Researcher: The target is a DUF4783 domain-containing protein from a Saprospiraceae bacterium: MRLPLIVVLSIFGLSAQTQGFSNFLDLMRKSDLNSMAEMMDQRMQYCFNDQIEIADKSVVIKALKAFLDRNVPKSIQPVHKGNSKGDDSSFTIATMESLNGRKYRIYLYGEAVHSKFLIKELRIDPL

The starting minibinder is: NNEEKKEKFIKKMSIKLQKEFLPLLKKFEENGITIEYLGETDDDDEEFESEVRTAMDGMMRILRKALQ

The two are predicted to dock like this:
Amino acid sequence: MRLPLIVVLSIFGLSAQTQGFSNFLDLMRKSDLNSMAEMMDQRMQYCFNDQIEIADKSVVIKALKAFLDRNVPKSIQPVHKGNSKGDDSSFTIATMESLNGRKYRIYLYGEAVHSKFLIKELRIDPL
Amino acid sequence: NNEEKKEKFIKKMSIKLQKEFLPLLKKFEENGITIEYLGETDDDDEEFESEVRTAMDGMMRILRKALQ
Repeated sequence: MRLPLIVVLSIFGLSAQTQGFSNFLDLMRKSDLNSMAEMMDQRMQYCFNDQIEIADKSVVIKALKAFLDRNVPKSIQPVHKGNSKGDDSSFTIATMESLNGRKYRIYLYGEAVHSKFLIKELRIDPL
Repeated sequence: NNEEKKEKFIKKMSIKLQKEFLPLLKKFEENGITIEYLGETDDDDEEFESEVRTAMDGMMRILRKALQ
């Protein structure tokens, strides 16, 4: 009884953090905006054109939809990941190539909030 | 393997960029914060400097949270 419970809790905590960024990037590759919204904090910091804004996730999702409509992902590859001690916060940097030939840097920052990992910051820069 | 990729990443930086990056990396590591250097793209110089500065932003963001 003790050993299975401890193992499950440990695996769940570590898996939730790692799976959060990988899952979000997978959803972005598929343009699955509804599922992406479920992984976002209610208020987010975002930046798509050098202008940093804080807005409700519905605003960010609309902007992200417009971006992905114009830039259908061909590939998204992570290049750096950083994690705090205890996995309370993390970032991921990825390179995206669009079918239209344009390349972008994607920056994601998220935090664990009540055992759920939420994306709080999204930045997309042209390369 | 990650140490090898880290060394390659740092060595590609200009001296000026290293002077900004290395103190931050040291503080990051002293606080038990981990970084994976995946090293999958070969960027030009401006794209690479932008990549390093984005990584520094992420590192600073994690440190800011840790200091709350």

Modeller: All structures and outcomes here are computed rather than measured, so every statement about binding rests on a predicted interface.

Researcher: The first candidate is A55G, in the binder's third helix, where alanine grazes target F91 and I93. How does it fare?

Modeller: It is predicted to bind far worse, so the starting design remains the current lead. Glycine is still barely in contact with both residues. Losing the methyl group probably leaves a gap over this hydrophobic patch, and glycine also tends to destabilize helices.

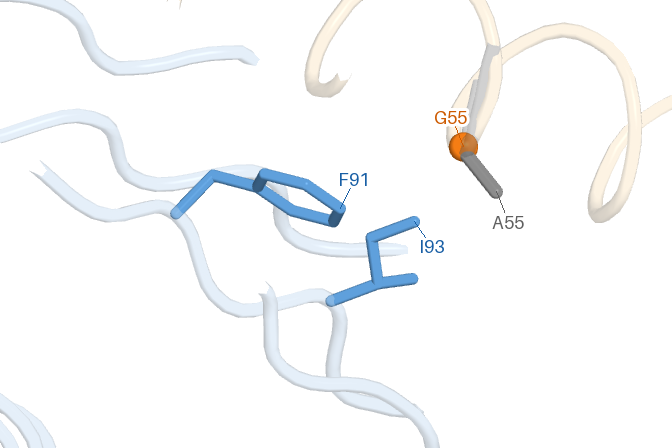
Binder change A55G beside target F91 and I93, with the old side chain gray, the new one orange and target residues blue. The close-ups each come from a single predicted structure, whose polar contacts are dashed; only those that persist from model to model count as bonds in the text.

Researcher: What about G39Q/A66M? The loop glycine brushes target V79, and A66, in the third helix, has no lasting target contact.

Modeller: The modelled interface improves, and this becomes the current lead. Q39 lightly touches target Q77, P78 and V79, while M66 stays clear. Binder E47 gains a salt bridge to target K103 and binder E51 packs against V79, though binder I62 leaves G82. These indirect gains may explain the result, but neither change can be credited alone.

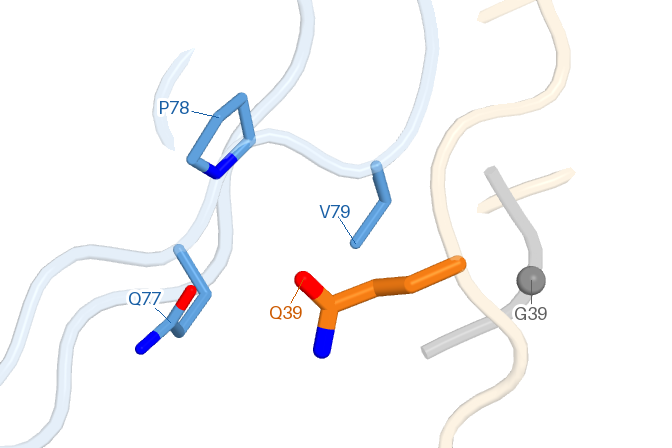
G39Q with target Q77, P78 and V79.

Researcher: Next is L38Y/D43E, both in a loop. L38 rests on target P78, V79 and K81, with a backbone hydrogen bond to V79; D43 just reaches target K103 and R105.

Modeller: The pair is predicted to be about neutral and is not kept. Y38 retains leucine's contacts and adds target H80. E43 forms a salt bridge with R105, but binder E51 stops packing there, so gains and losses may cancel.

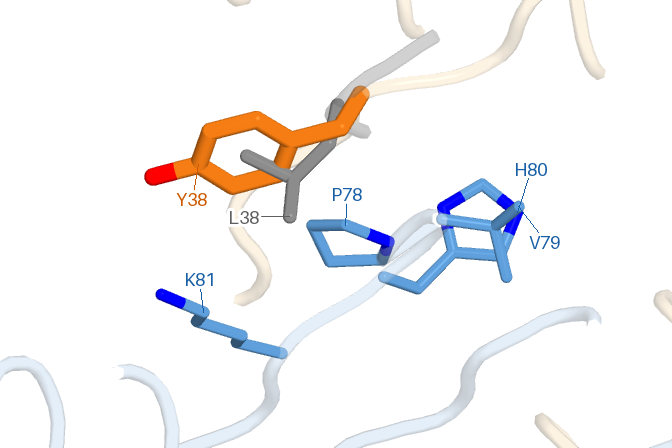
L38Y with target P78, V79, H80 and K81.

Researcher: And E36W/M59F? E36, on the binder's strand, makes a backbone hydrogen bond to target K81, and M59, in the third helix, lies against target F91.

Modeller: That ranks lower than the current lead. W36 keeps the backbone bond, packs on K81 and hydrogen-bonds to target N83, while F59 still meets F91. Despite further gains nearby, binder I33 loses target S84, and the E47–K103 and E51–V79 contacts disappear. The bulky rings may disturb the fit, though their effects cannot be separated.

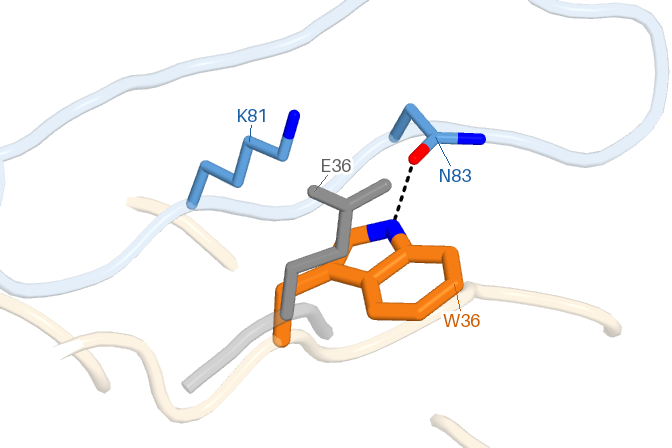
E36W with target K81 and N83.

Researcher: What happens with F9N/N31S? F9, in the first helix, packs against target H80, and N31, in the second, skims target K85.

Modeller: Together they are predicted to impair binding. N9 hardly reaches H80, and S31 has no stable contact. Losing the aromatic cover over the histidine is the likelier cause, although it is not isolated.

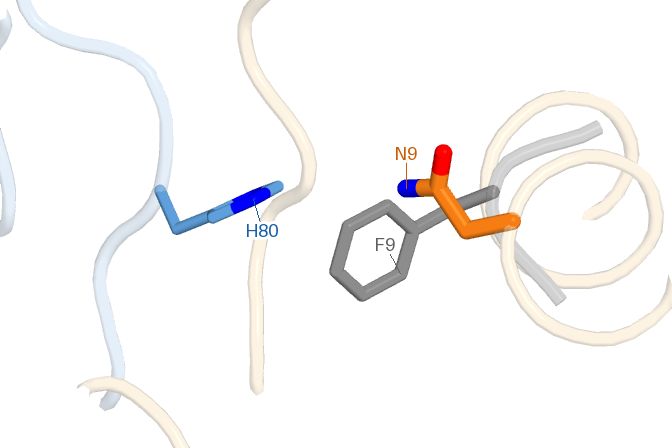
F9N with target H80.

Researcher: Consider I35D/Q39T. I35, on the strand, lightly touches target K81 and G82, as Q39 does Q77, P78 and V79.

Modeller: The ranking is essentially unchanged, so the current lead stays. D35 grazes H80, K81 and G82, and T39 only V79. Binder E51 loses its contacts with H80 and R105, while binder A55 settles against H80, perhaps compensating.

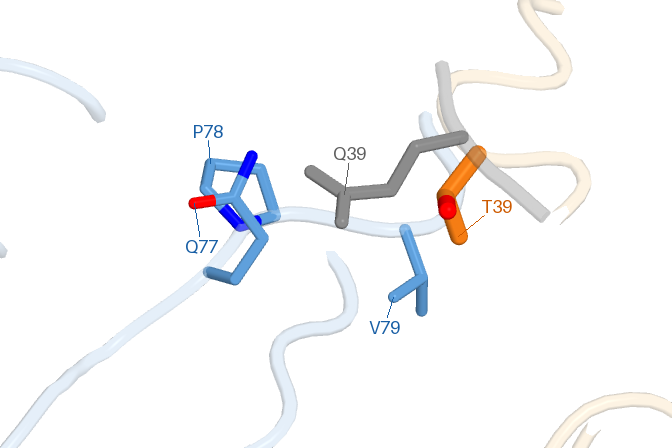
Q39T with target Q77, P78 and V79.

Researcher: How about A55L, replacing the alanine that barely meets target F91 and I93?

Modeller: It is predicted to bind better and becomes the current lead, carrying G39Q/A66M with it. L55 packs against target H80, F91 and I93, although binder E51 gives up packing on V79 and R105. Leucine plausibly fills a hydrophobic space that alanine underfills and glycine leaves empty.

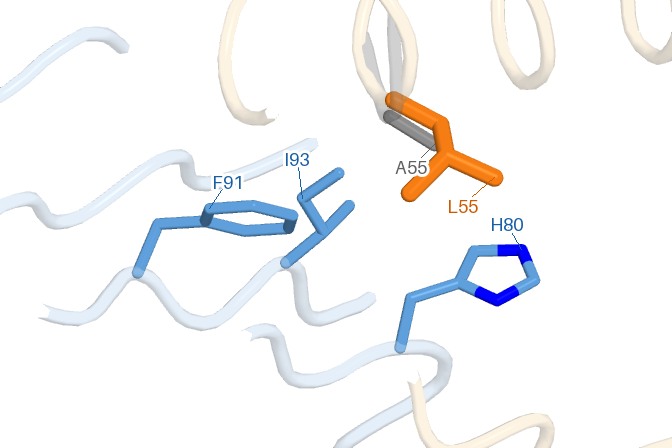
A55L with target H80, F91 and I93.

Researcher: Then L67N, near the binder's C-terminus, where leucine has no persistent target contact?

Modeller: It ranks about level and is not adopted. Asparagine makes no regular contact either, presumably because this position lies outside the interface.

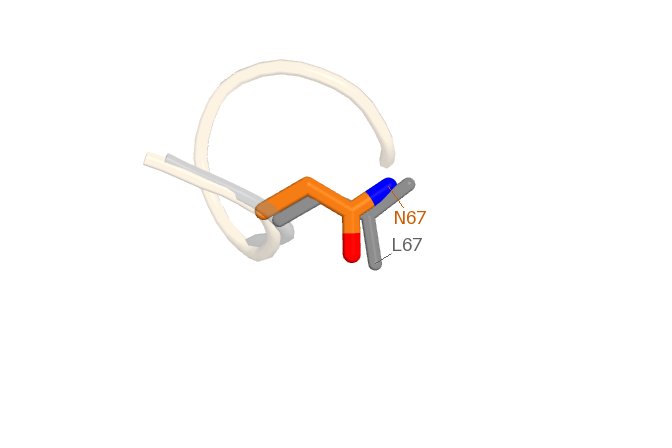
L67N, with no target residue near enough to draw.

Researcher: What does S50E do? This serine in the third helix hydrogen-bonds to target R105.

Modeller: The modelled interface deteriorates sharply. Although glutamate could pair with arginine, E50 finds no steady partner, and the binder shifts, losing its I33 contact with target S84 and its E47 contact with target L127. The site seems to suit a short polar side chain, with little room for a longer one.

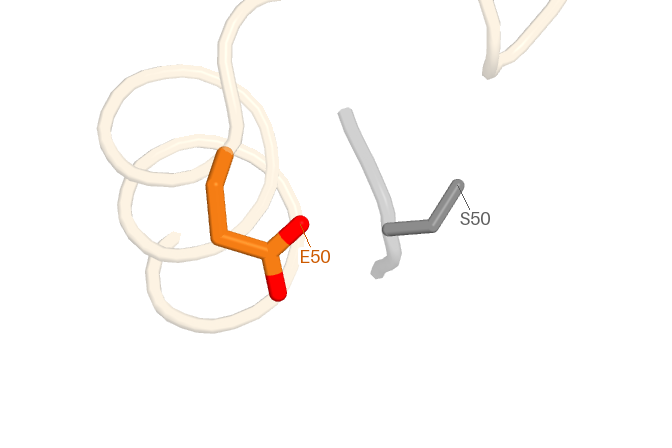
S50E, with the designs superposed and no target residue near enough to draw.

Researcher: And I33A/S50E? Besides replacing the serine bonded to R105, it shortens the loop isoleucine that rests on target S84.

Modeller: This also ranks far lower, and the binder has no reliably predicted placement. S50E is damaging by itself, so the pair says little about I33A.

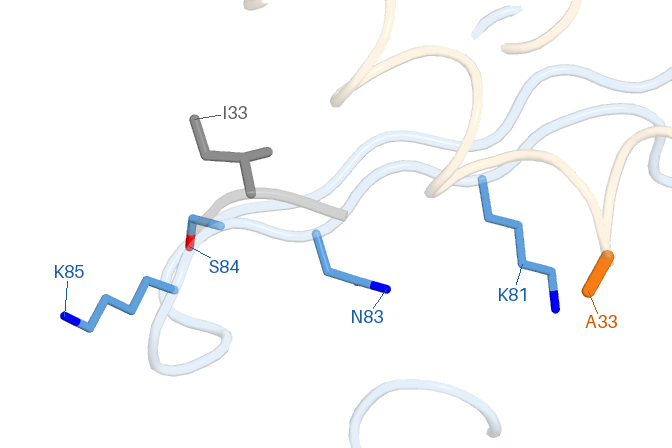
I33A superposed on the current lead's pose, with target K81, N83, S84 and K85.

Researcher: Then what about I33A alone, trimming only the side chain against S84?

Modeller: It is predicted to be strongly deleterious, again with no dependable pose. One contact hardly explains so much. Isoleucine may also support the binder's fold where its strand begins, but that is an inference.

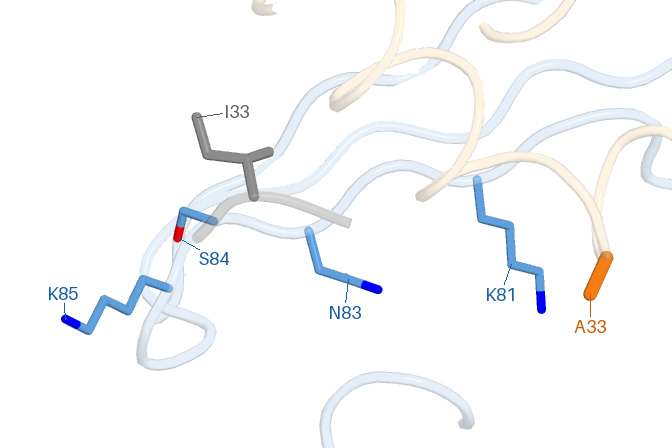
I33A alone on the current lead's pose, with target K81, N83, S84 and K85.

Researcher: Next comes E36I/E51K. E36 packs on target K81 and bonds to its backbone; E51, in the third helix, packs on and hydrogen-bonds to target H80.

Modeller: Predicted binding is much worse, and no convincing pose emerges. Both changes remove a negative charge beside a basic target surface, and K51 adds a positive one near target R105. Unfavorable electrostatics is plausible, but neither change is isolated.

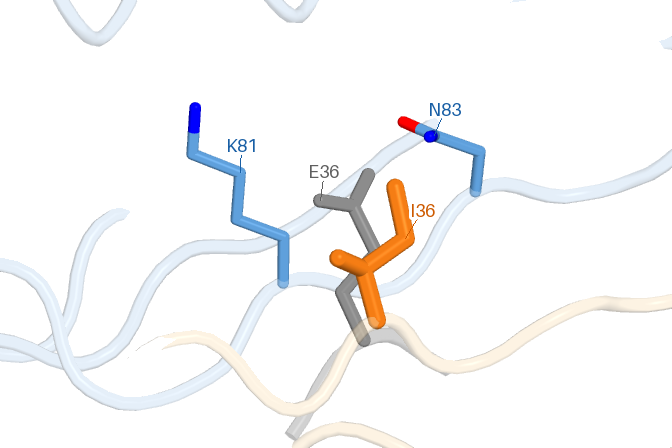
E36I with target K81 and N83.

Researcher: How does L55A/I62R compare? L55 covers target H80, F91 and I93, while I62, further along that helix, sits on N83, S84, S90 and F91.

Modeller: It ranks far below the current lead, with the binder's placement uncertain. Earlier designs dock with A55, so suspicion falls mainly on I62R, which would force a long, charged side chain into a closely packed site. Losing leucine probably adds to the cost.

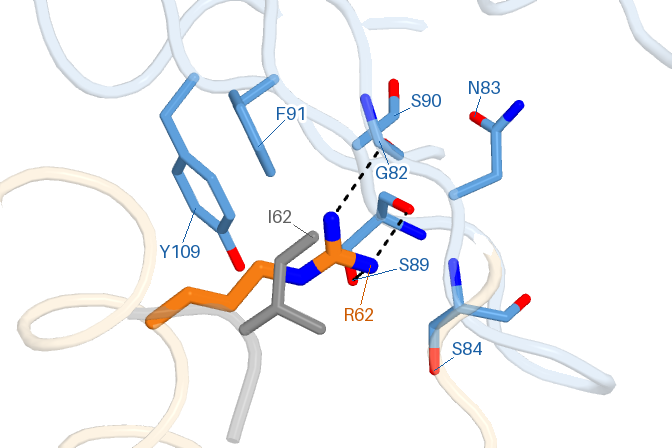
I62R with target G82, N83, S84, S89, S90, F91 and Y109.

Researcher: What of T54Q/M59W, both in the third helix? T54 packs against target I93, R105 and Y107, and M59 against F91.

Modeller: These are predicted to impair binding severely. The binder moves: Q54 makes only a backbone-mediated hydrogen bond to Y107, and W59 lies on target H80 instead of F91. Binder I33 loses S84, and binder E47 loses R105 and L127. One or both larger side chains probably prevent the helix from seating as before.

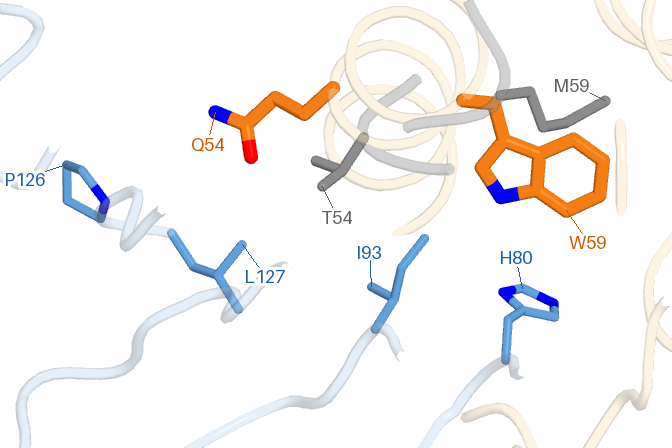
T54Q/M59W with the designs superposed, showing target H80, I93, P126 and L127.

Researcher: And E36Q/L55F? E36 has its packing and backbone bond with target K81, and L55 touches target H80, F91 and I93.

Modeller: The modelled interface deteriorates greatly. Q36 preserves both K81 contacts, while F55 keeps H80 and F91 but misses I93. A rigid ring may fit less well than leucine, or the lost charge at 36 may matter; the contacts alone don't account for so large a drop.

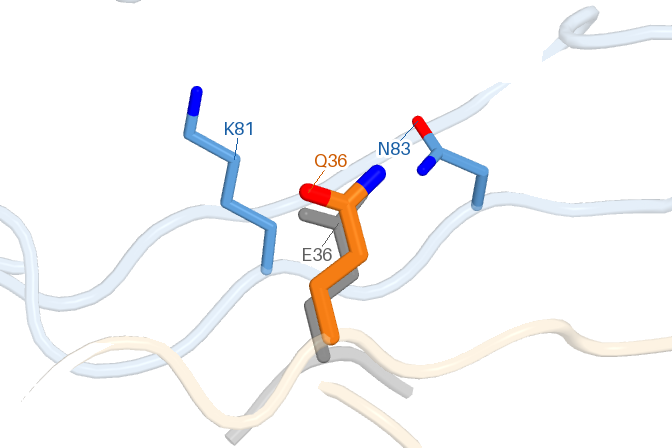
E36Q with target K81 and N83.

Researcher: What about G58A? This glycine in the third helix only brushes target F91 and Y107.

Modeller: It is predicted to bind much worse. A58 packs against both rings, but binder T54 loses Y107, and two salt bridges break: binder D57 to target R123, and binder R61 to target E111. Even a methyl group seems to prop the helix away from the target's sheet.

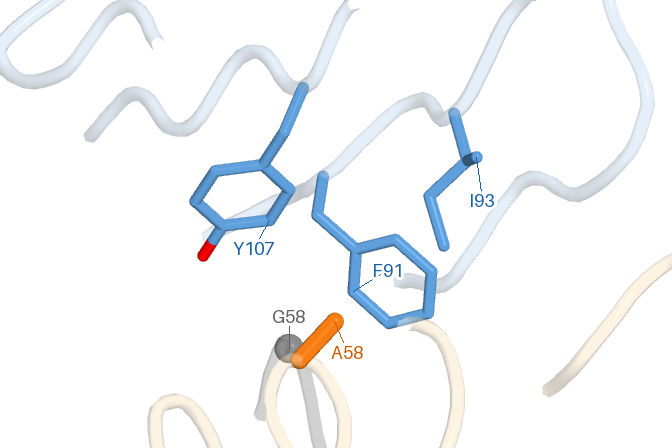
G58A with target F91, I93 and Y107.

Researcher: Which design is best overall?

Modeller: The one carrying G39Q/A55L/A66M, which ranks above the start and has a confidently predicted interface: NNEEKKEKFIKKMSIKLQKEFLPLLKKFEENGITIEYLQETDDDDEEFESEVRTLMDGMMRILRKMLQ

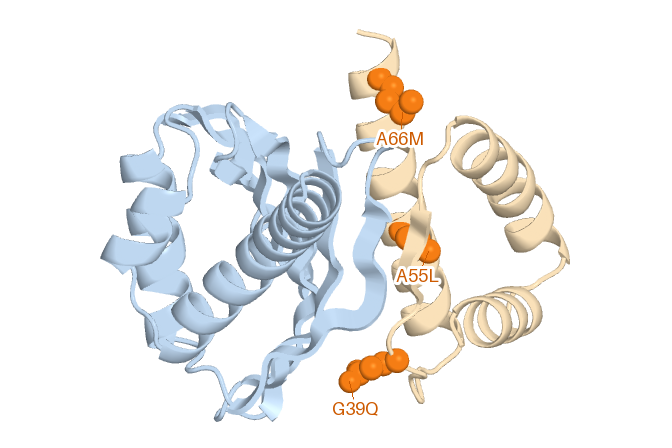
The final complex, with the target pale blue, the binder pale orange and side chains that differ from the start as orange spheres.

Researcher: So what does this target want from a binder?

Modeller: The predictions favor backbone pairing from binder T34, E36 and L38 to target N83, K81 and V79, alongside a helix lying close against the sheet. Hydrophobic side chains carry the packing: F9 on target H80, I33 on S84, and L55, M59 and I62 around F91. Size matters, with leucine favored at 55, glycine at 58 and serine at 50, while T54 fits against target I93, R105 and Y107.

Around that core, the favored design sets acidic E47, E51 and D57 against target K103, H80 and R123, and basic R61 and K65 against target E111, with R61 also reaching E121. The predictions argue against enlarging 50 or 58 and shrinking 33 or 55. Less certainly, since these changes come in pairs, they disfavor extra bulk at 54 or 59, a small polar residue at 9, and positive charge at 51 or 62.